# Recognizing the loops of a bacterial UPF0033 protein

The site on this bacterial UPF0033 domain-containing protein mixes acidic side chains, exposed loop backbone and small hydrophobic patches. An antibody Fv must cover that surface while compensating polar groups for the water they lose.

Target: MADKTLDVCGEVCPMPVLRTKRALEEMKAGKTLEVIVDYPPSKENVRRLALSEGNEVLEVKEEGNLIKILIRKR

Starting Fv: VH: QVQLVQSGAEVKKPGASVKVSCKAFGYTFTNYFIHWVRQAPGQGLEWVGWILGTSGKTNYAQKFQGRVTMTRDTSISTAYMELSRLRSDDTAVYYCARRLYPYSGLAIWGQGTMVTVSS VL: DIQMTQSPSSVSASVGDRVTIACRASESVGGMLNWYQQRPGKAPQLLIYAASTLQSGVPSRFSGSGSGTDFTLTINSLQPEDFATYYCQQQDSYVFTFGGGTKLEIK

A model of the two together, with the target as the first chain:
């Protein structure tokens, strides 16, 4: 179970990335964030943002209509 | 098996509201969007909107903004569409439908609910 | 708000014919275009998604092509059960939009 969940389904570029960045900035190192998107380009942009800022992407999985990205804050 | 079962036909007067239900079977309701699509007699398909089972987040076609409300009850795996201030041109079959996975089209459809609006 | 235009609005054809139906988007939808078949009195059935991917259980005589704004559904060797109305539908914008439909009638 992630420490925090962020649902950005139905949001257009750049909001998924911006909201993910904001959520990670407010978190302590070692905590996990689950970001939920419904659009493949958002998945790639969120993953790229997380890695570019030194965080760890633990898992990317599809469940039903959702794509869930599990990120550990560095 | 995966199935969407809708509530029965409704007859309404202009100015009233209607609430159609869509009960889901055979899958984890919360992980899917439920879409609503209507079709007036002899006319084409018209997307009304979607609701996400997990959060209850919605997105409506602009034509229905302010008149449609979509809700869900996750405890009974049921989605609802309510359309208010009905007029005769709202007479249609209303379908609920869902996708199989993120990129797919609408593969699973309910049987449809006829809503008739007449004076 | 992406508008979807289908042509022709109706077509008459014989069993065994090859039929092509066009769908044009008012702006690019990439490959996010689906095709549905609807028989009278029935719910629509998904034929093709992502422009060209055949839904499971759909006969191989159906094919889809195109990207961006121009898309085509092709039915090779028309069968009696193919006489129906066909709709395209885009899903690139979070606001789904259907085309006006193409009615395929027996000649």
């Amino acid at each position: 179970m992630a420490d925090k969940t962020l649902d950005v389904c139905g949001e257009v570029c750049p909001m998924p990335v911006l909201r993910t960045k904001r959520a990670l900035e407010e978190m302590k190192a070692g905590k996990t964030l689950e970001v939920i998107v419904d659009y493949p380009p958002s998945k790639e942009n969120v993953r790229r943002l997380a890695l570019s800022e030194g965080n760890e992407v633990l898992e990317v999985k599809e469940e039903g209509n959702l794509i869930k990205i599990l990120i550990r804050k560095r | 098996q995966v199935q969407l079962v809708q509530s029965g036909a409704e007859v309404k007067k202009p100015g009233a509201s209607v609430k159609v239900s869509c009960k889901a079977f055979g899958y984890t309701f919360t992980n899917y969007f439920i879409h609503w699509v209507r079709q007036a007699p002899g006319q084409g398909l018209e997307w009304v909107g979607w609701i996400l089972g997990t959060s209850g987040k919605t997105n409506y076609a602009q034509k229905f903004q302010g008149r449609v409300t979509m809700t869900r009850d996750t405890s009974i795996s049921t989605a609802y569409m309510e359309l208010s201030r009905l007029r005769s041109d709202d007479t249609a079959v209303y379908y609920c439908a869902r996708r199989l996975y993120p990129y797919s089209g609408l593969a699973i459809w309910g049987q449809g609910t006829m809503v008739t609006v007449s004076s | 708000d992406i508008q979807m235009t289908q042509s022709p609005s109706s077509v008459s054809a014989s069993v065994g014919d090859r039929v092509t139906i066009a769908c044009r988007a008012s702006e690019s939808v990439g490959g996010m275009l689906n095709w549905y078949q609807q028989r009278p009195g029935k719910a629509p059935q998904l034929l093709i998604y992502a422009a060209s991917t055949l839904q499971s259980g759909v006969p191989s005589r159906f094919s889809g092509s195109g990207s961006g704004t121009d898309f085509t559904l092709t039915i090779n060797s028309l069968q009696p059960e193919d006489f129906a109305t066909y709709y395209c539908q885009q899903q690139d914008s979070y606001v789904f939009t259907f085309g006006g439909g193409t009615k395929l009638e027996i000649k």

All structures, and all judgments of stronger, weaker or unchanged binding, come from computation rather than measurement. Antibody residues are marked heavy or light and numbered sequentially along each chain.

## Heavy CDR3 and its neighbours

The first candidate combines heavy p.Tyr32Met, p.Tyr101Asn and p.Tyr103Ile. Heavy Tyr32 rests against target Gly64 and Asn65, which heavy Tyr101 grazes, while heavy Tyr103 meets target Pro40. The computed reading is a large loss in affinity, so the starting design stays. No reliable binding arrangement emerges; lost aromatic packing may be responsible, but no single ring can be blamed.

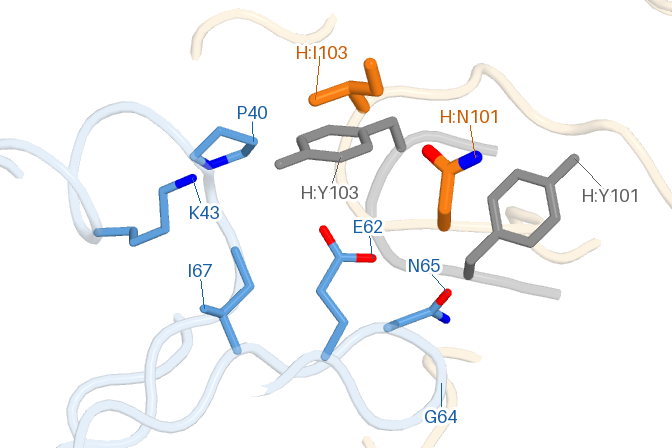
Heavy p.Tyr103Ile and p.Tyr101Asn, old side chains gray and new orange, near target Pro40, Gly64 and Asn65 in blue. Dashes in these pictures mark polar contacts in a single prediction; the description keeps to bonds found in a majority of the models.

Next come heavy p.Arg99Lys and p.Pro102Val with light p.Asp92Tyr. Heavy Arg99 makes a backbone hydrogen bond to target Asn65, heavy Pro102 contacts target Glu62, Asn65 and Ile67, and light Asp92 hydrogen-bonds to target Tyr39. Predicted binding is enhanced, making this the best design so far. Lysine keeps the backbone bond, and valine exchanges target Glu62 for Pro40. Target Tyr39 now has a backbone bond from light Tyr92 and packing from light Met32, which may contribute, although no substitution is isolated.

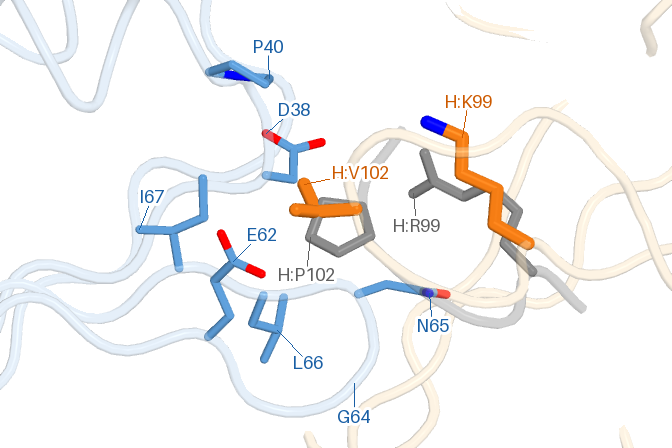
Heavy p.Pro102Val and p.Arg99Lys near target Pro40, Glu62, Asn65 and Ile67.

Light p.Tyr92Phe removes a hydroxyl from the residue bonded to target Tyr39. The computed verdict is inconsequential, and tyrosine stays. The backbone bond persists, suggesting that the hydroxyl adds little.

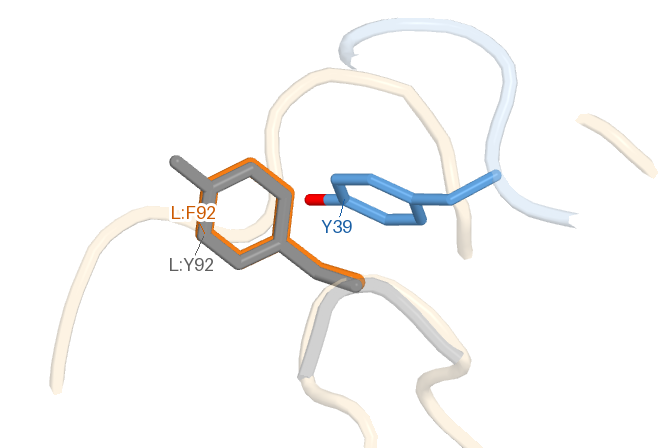
Light p.Tyr92Phe beside target Tyr39.

Heavy p.Leu100Asn replaces a leucine that only brushes target Asn65. The model says it likely enhances binding, and it is carried forward. Asparagine merely skims target Gly64 and Asn65, so contacts do not explain the gain; loop shape or solvation might.

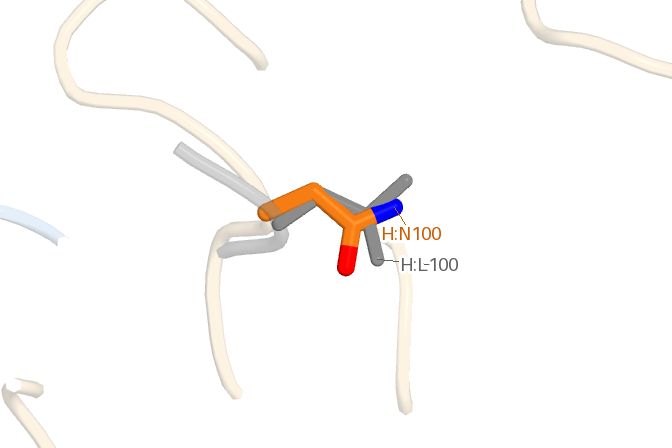
Heavy p.Leu100Asn, with no target residue close enough to draw.

Heavy p.Asn100His and p.Val102Asn alter that peripheral asparagine and the valine lying against target Pro40, Asn65 and Ile67. The prediction is a loss in affinity, and neither is kept. Histidine remains peripheral, while heavy Asn102 bonds to the backbone of target Asp38 and Asn65. Those bonds may not repay the cost of dehydrating an amide, or losing heavy Asn100 may matter.

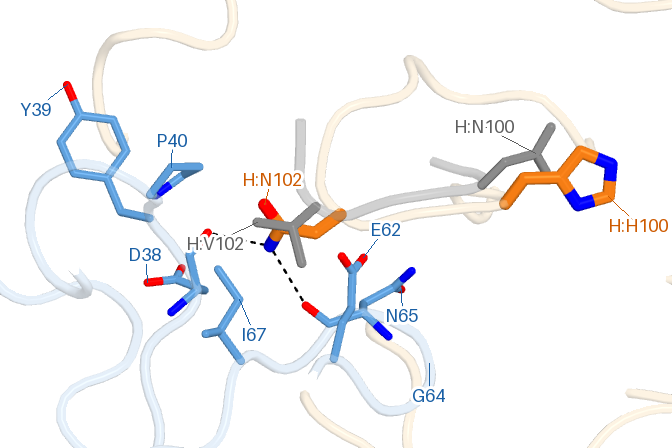
Heavy p.Val102Asn and p.Asn100His near target Asp38, Pro40, Asn65 and Ile67.

Heavy p.Lys99Arg restores arginine where lysine makes a backbone bond to target Asn65. Modelled binding is essentially unaffected, so lysine stays. Arginine preserves the bond and adds packing, and heavy Tyr101 gains a bond as light Tyr92 loses one. Either long cation apparently serves.

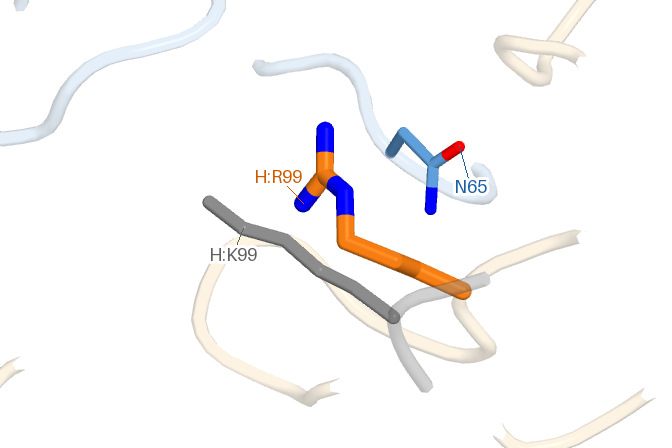
Heavy p.Lys99Arg beside target Asn65.

## Heavy CDR2 and the surrounding loops

Another candidate joins heavy p.Lys57Gly and p.Tyr101Leu with light p.Tyr94Asp. Heavy Lys57 forms salt bridges with target Asp7 and Glu11 and bonds to the backbone of target Cys9. Heavy Tyr101 grazes target Gly64 and Asn65, and light Tyr94 covers target Val12. The computed verdict is strongly detrimental, and all are dropped. Glycine holds no steady contact, while leucine and aspartate hardly reach the target. Removing a cation and adding an anion probably suits this acidic surface poorly.

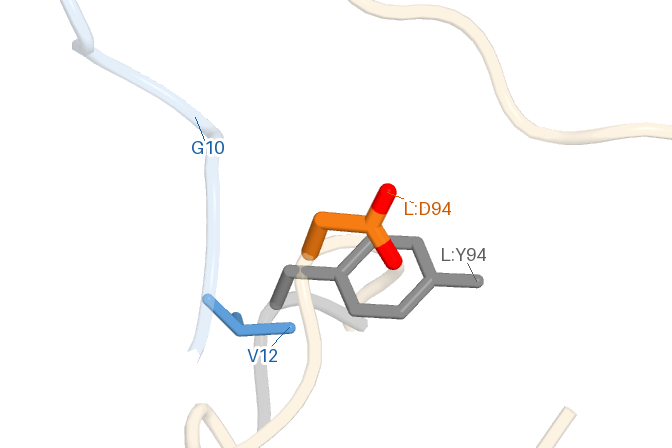
Light p.Tyr94Asp near target Gly10 and Val12.

Heavy p.Lys57Ser changes that salt-bridging lysine alone. According to the model, it likely diminishes binding, so lysine remains. Serine only brushes target Asp7, apparently lacking the reach and charge to replace the lost interactions.

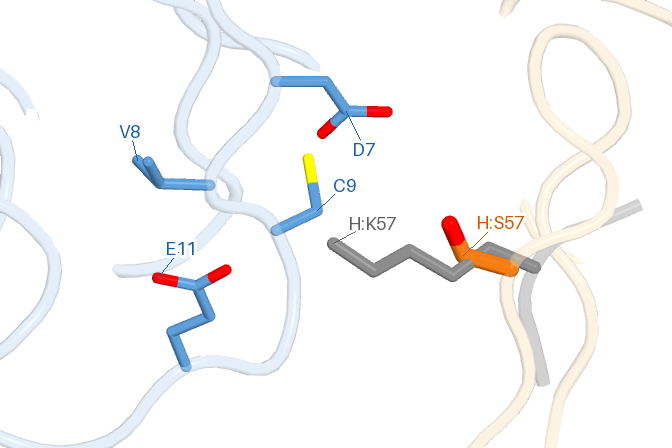
Heavy p.Lys57Ser near target Asp7, Cys9 and Glu11.

Heavy p.Asn31His, p.Tyr32Gln and p.Lys57Met change the same lysine, an asparagine paired backbone to backbone with target Asn65, and the ring against target Gly64 and Asn65. The reading is a large predicted loss in affinity, and none is retained. The complex cannot be placed with confidence, so lost charge and aromatic packing are only possible causes.

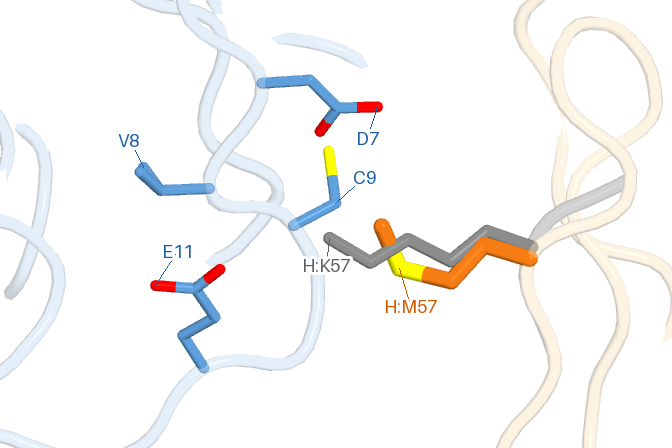
Heavy p.Lys57Met, laid onto the earlier design's pose, near target Asp7, Cys9 and Glu11.

Here heavy p.Phe33His, p.Tyr101His and p.Val102Pro are examined. The phenylalanine contacts target Cys9, Asp38, Asn65 and Leu66, the tyrosine skims target Gly64 and Asn65, and the valine meets target Pro40, Asn65 and Ile67. Predicted binding is enhanced, and all three enter the best design so far. Heavy His33 hydrogen-bonds to target Asp38, heavy His101 stays peripheral, and proline regains target Glu62. Heavy Tyr103 also bonds to target Lys43, though heavy Lys57 loses its bridge to target Asp7. Giving a covered carboxylate a polar partner plausibly helps, but the credit cannot be divided.

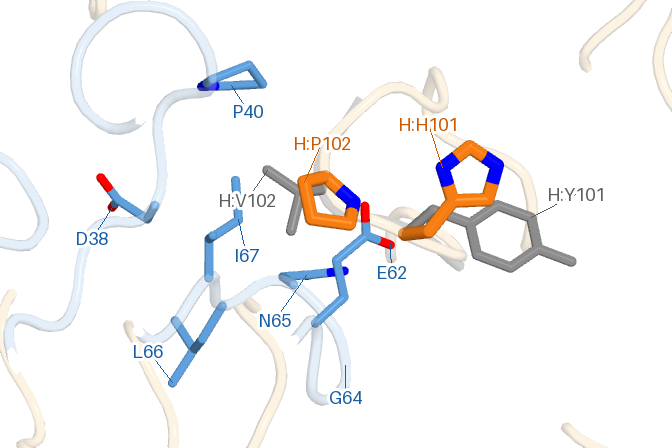
Heavy p.Val102Pro and p.Tyr101His near target Pro40, Glu62, Asn65 and Ile67.

Heavy p.Lys57Phe and p.Lys99His accompany light p.Gln91Trp. Heavy Lys57 engages target Cys9 and Gly10, heavy Lys99 bonds to target Asn65, and light Gln91 grazes target Tyr39. The modelled verdict is strongly detrimental, and the set is discarded. Tryptophan lies against target Tyr39 and Pro40, but both lysine positions lose their hydrogen bonds, and light Tyr94 loses target Glu11. Added aromatic surface seems a poor exchange for those polar contacts.

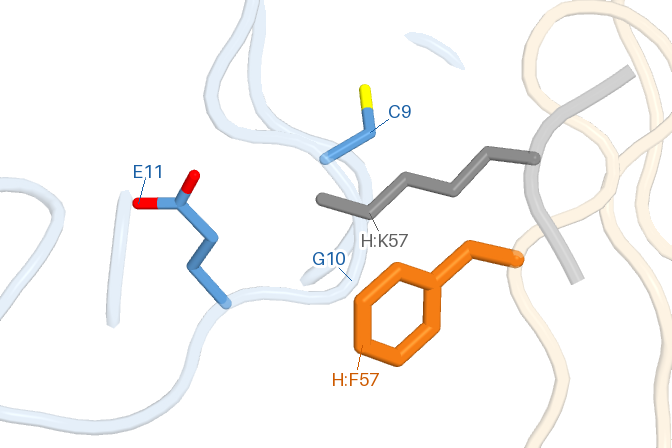
Heavy p.Lys57Phe near target Cys9, Gly10 and Glu11.

## The rim and adjoining contacts

Heavy p.Thr54Leu and p.His101Ser replace a threonine without steady target contact and a histidine skimming target Glu62, Gly64 and Asn65. The model says the pair likely enhances binding, and both are kept. Leucine lightly touches target Asp7, Ile36 and Leu66, while serine remains peripheral. Heavy His33 gains a bond to target Asn65, and heavy Pro102 reaches target Pro40, so the benefit may come from better seating of neighbouring residues.

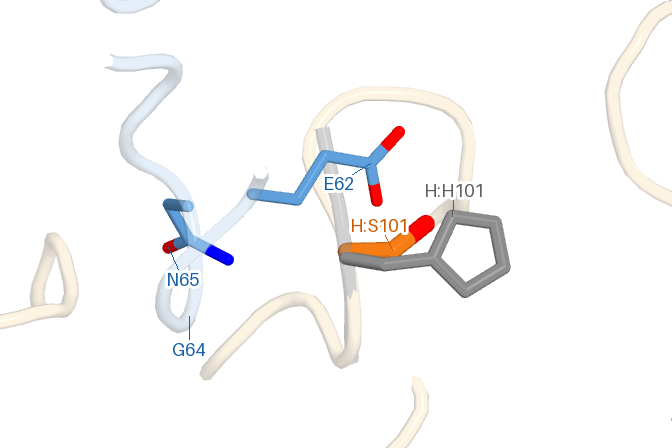
Heavy p.His101Ser near target Glu62, Gly64 and Asn65.

Heavy p.Ser55Thr adds a methyl group to a residue that just reaches target Asp7. The computed reading is a loss in affinity, so serine stays. Threonine packs against and bonds to that aspartate, but heavy His33 and light Tyr94 lose hydrogen bonds, and heavy Lys57 approaches the like-charged target Arg19. A local gain apparently disturbs the wider fit.

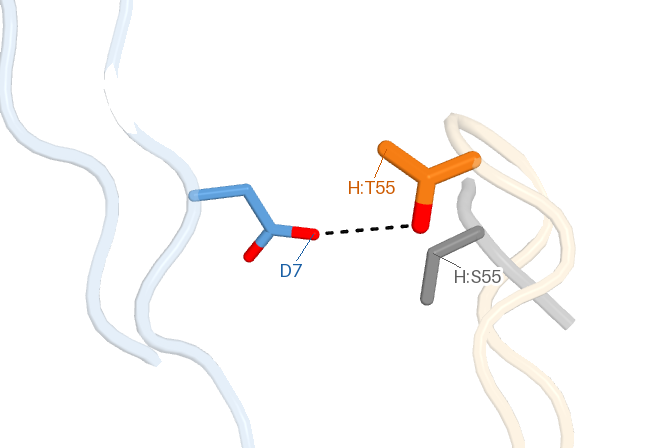
Heavy p.Ser55Thr beside target Asp7.

Heavy p.Asn31Glu, p.Leu52Tyr and p.Pro102Asn are examined together. The asparagine contacts target Glu63 and Asn65, the leucine target Cys9 and Leu66, and the proline target Pro40, Glu62, Asn65 and Ile67. Predicted binding is diminished, and none is adopted. Heavy Tyr52 and Asn102 add hydrogen bonds, but heavy Glu31 sits near target Glu63, and heavy His33 and Lys99 lose backbone bonds to target Asn65. Repulsion and a loosened hold on that loop may both contribute.

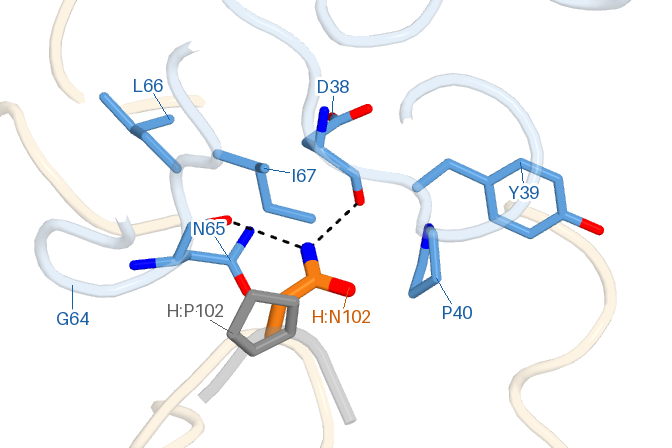
Heavy p.Pro102Asn near target Asp38, Pro40, Asn65 and Ile67.

Heavy p.Ser101Arg and light p.Tyr92Pro replace the serine grazing target Glu62, Gly64 and Asn65 and the tyrosine bonded to target Tyr39. The computed verdict is strongly detrimental, leaving the best design so far unchanged. Arginine forms a salt bridge with target Glu62 and proline keeps the backbone bond, yet light Met32 leaves target Tyr39 and heavy His33 loses a bond to target Asn65. Either arginine's bulk or proline's rigidity could shift the loops.

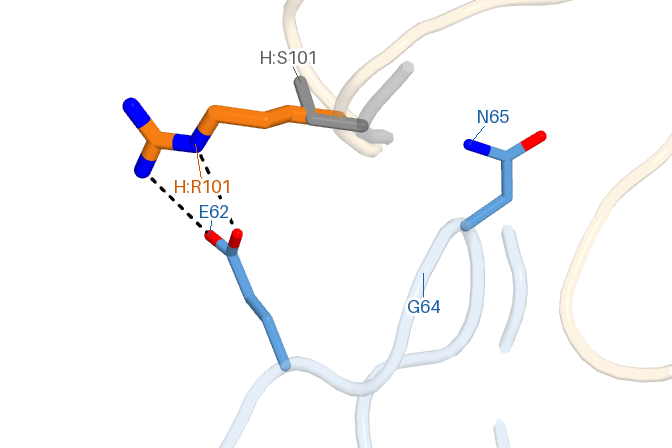
Heavy p.Ser101Arg near target Glu62, Gly64 and Asn65.

## The whole interface

The best design overall carries heavy p.Phe33His, p.Thr54Leu, p.Arg99Lys, p.Leu100Asn and p.Tyr101Ser with light p.Asp92Tyr. It is predicted to bind far better than the start.

Final Fv: VH: QVQLVQSGAEVKKPGASVKVSCKAFGYTFTNYHIHWVRQAPGQGLEWVGWILGLSGKTNYAQKFQGRVTMTRDTSISTAYMELSRLRSDDTAVYYCARKNSPYSGLAIWGQGTMVTVSS VL: DIQMTQSPSSVSASVGDRVTIACRASESVGGMLNWYQQRPGKAPQLLIYAASTLQSGVPSRFSGSGSGTDFTLTINSLQPEDFATYYCQQQYSYVFTFGGGTKLEIK

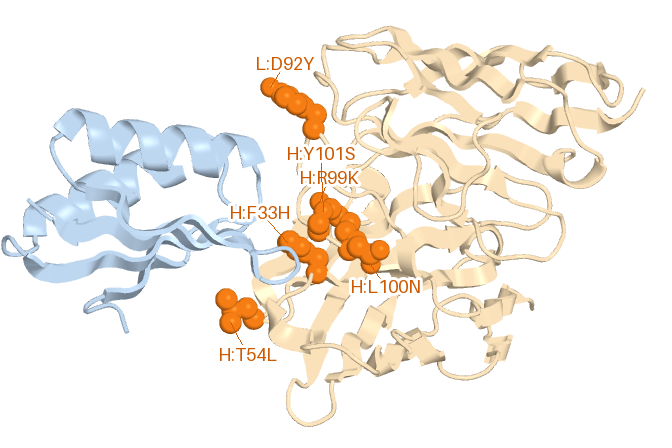
The final complex, target pale blue and binder pale orange, with side chains that differ from the start as orange spheres.

The predictions favor surrounding target Asn65 with backbone bonds from heavy positions 31, 33 and 99 and packing from heavy Tyr32. Heavy His33 supplies a polar partner for target Asp38, and heavy Lys57 a long cation for the loop around target Cys9 and Glu11, which light Tyr94 also covers. Heavy 99 accepts lysine or arginine, light 92 tyrosine or phenylalanine, and heavy 102 compact, nonpolar proline or valine, beside heavy Tyr103 on target Pro40. At the rim, the favored design has small polar residues at heavy 55, 100 and 101 and leucine at heavy 54.

The predictions disfavor removing heavy Lys57, as well as combinations that strip contacting tyrosines or put acids beside the target's own. A new hydrogen bond or salt bridge appears to be a poor bargain when it unsettles the network around target Asp38 and Asn65.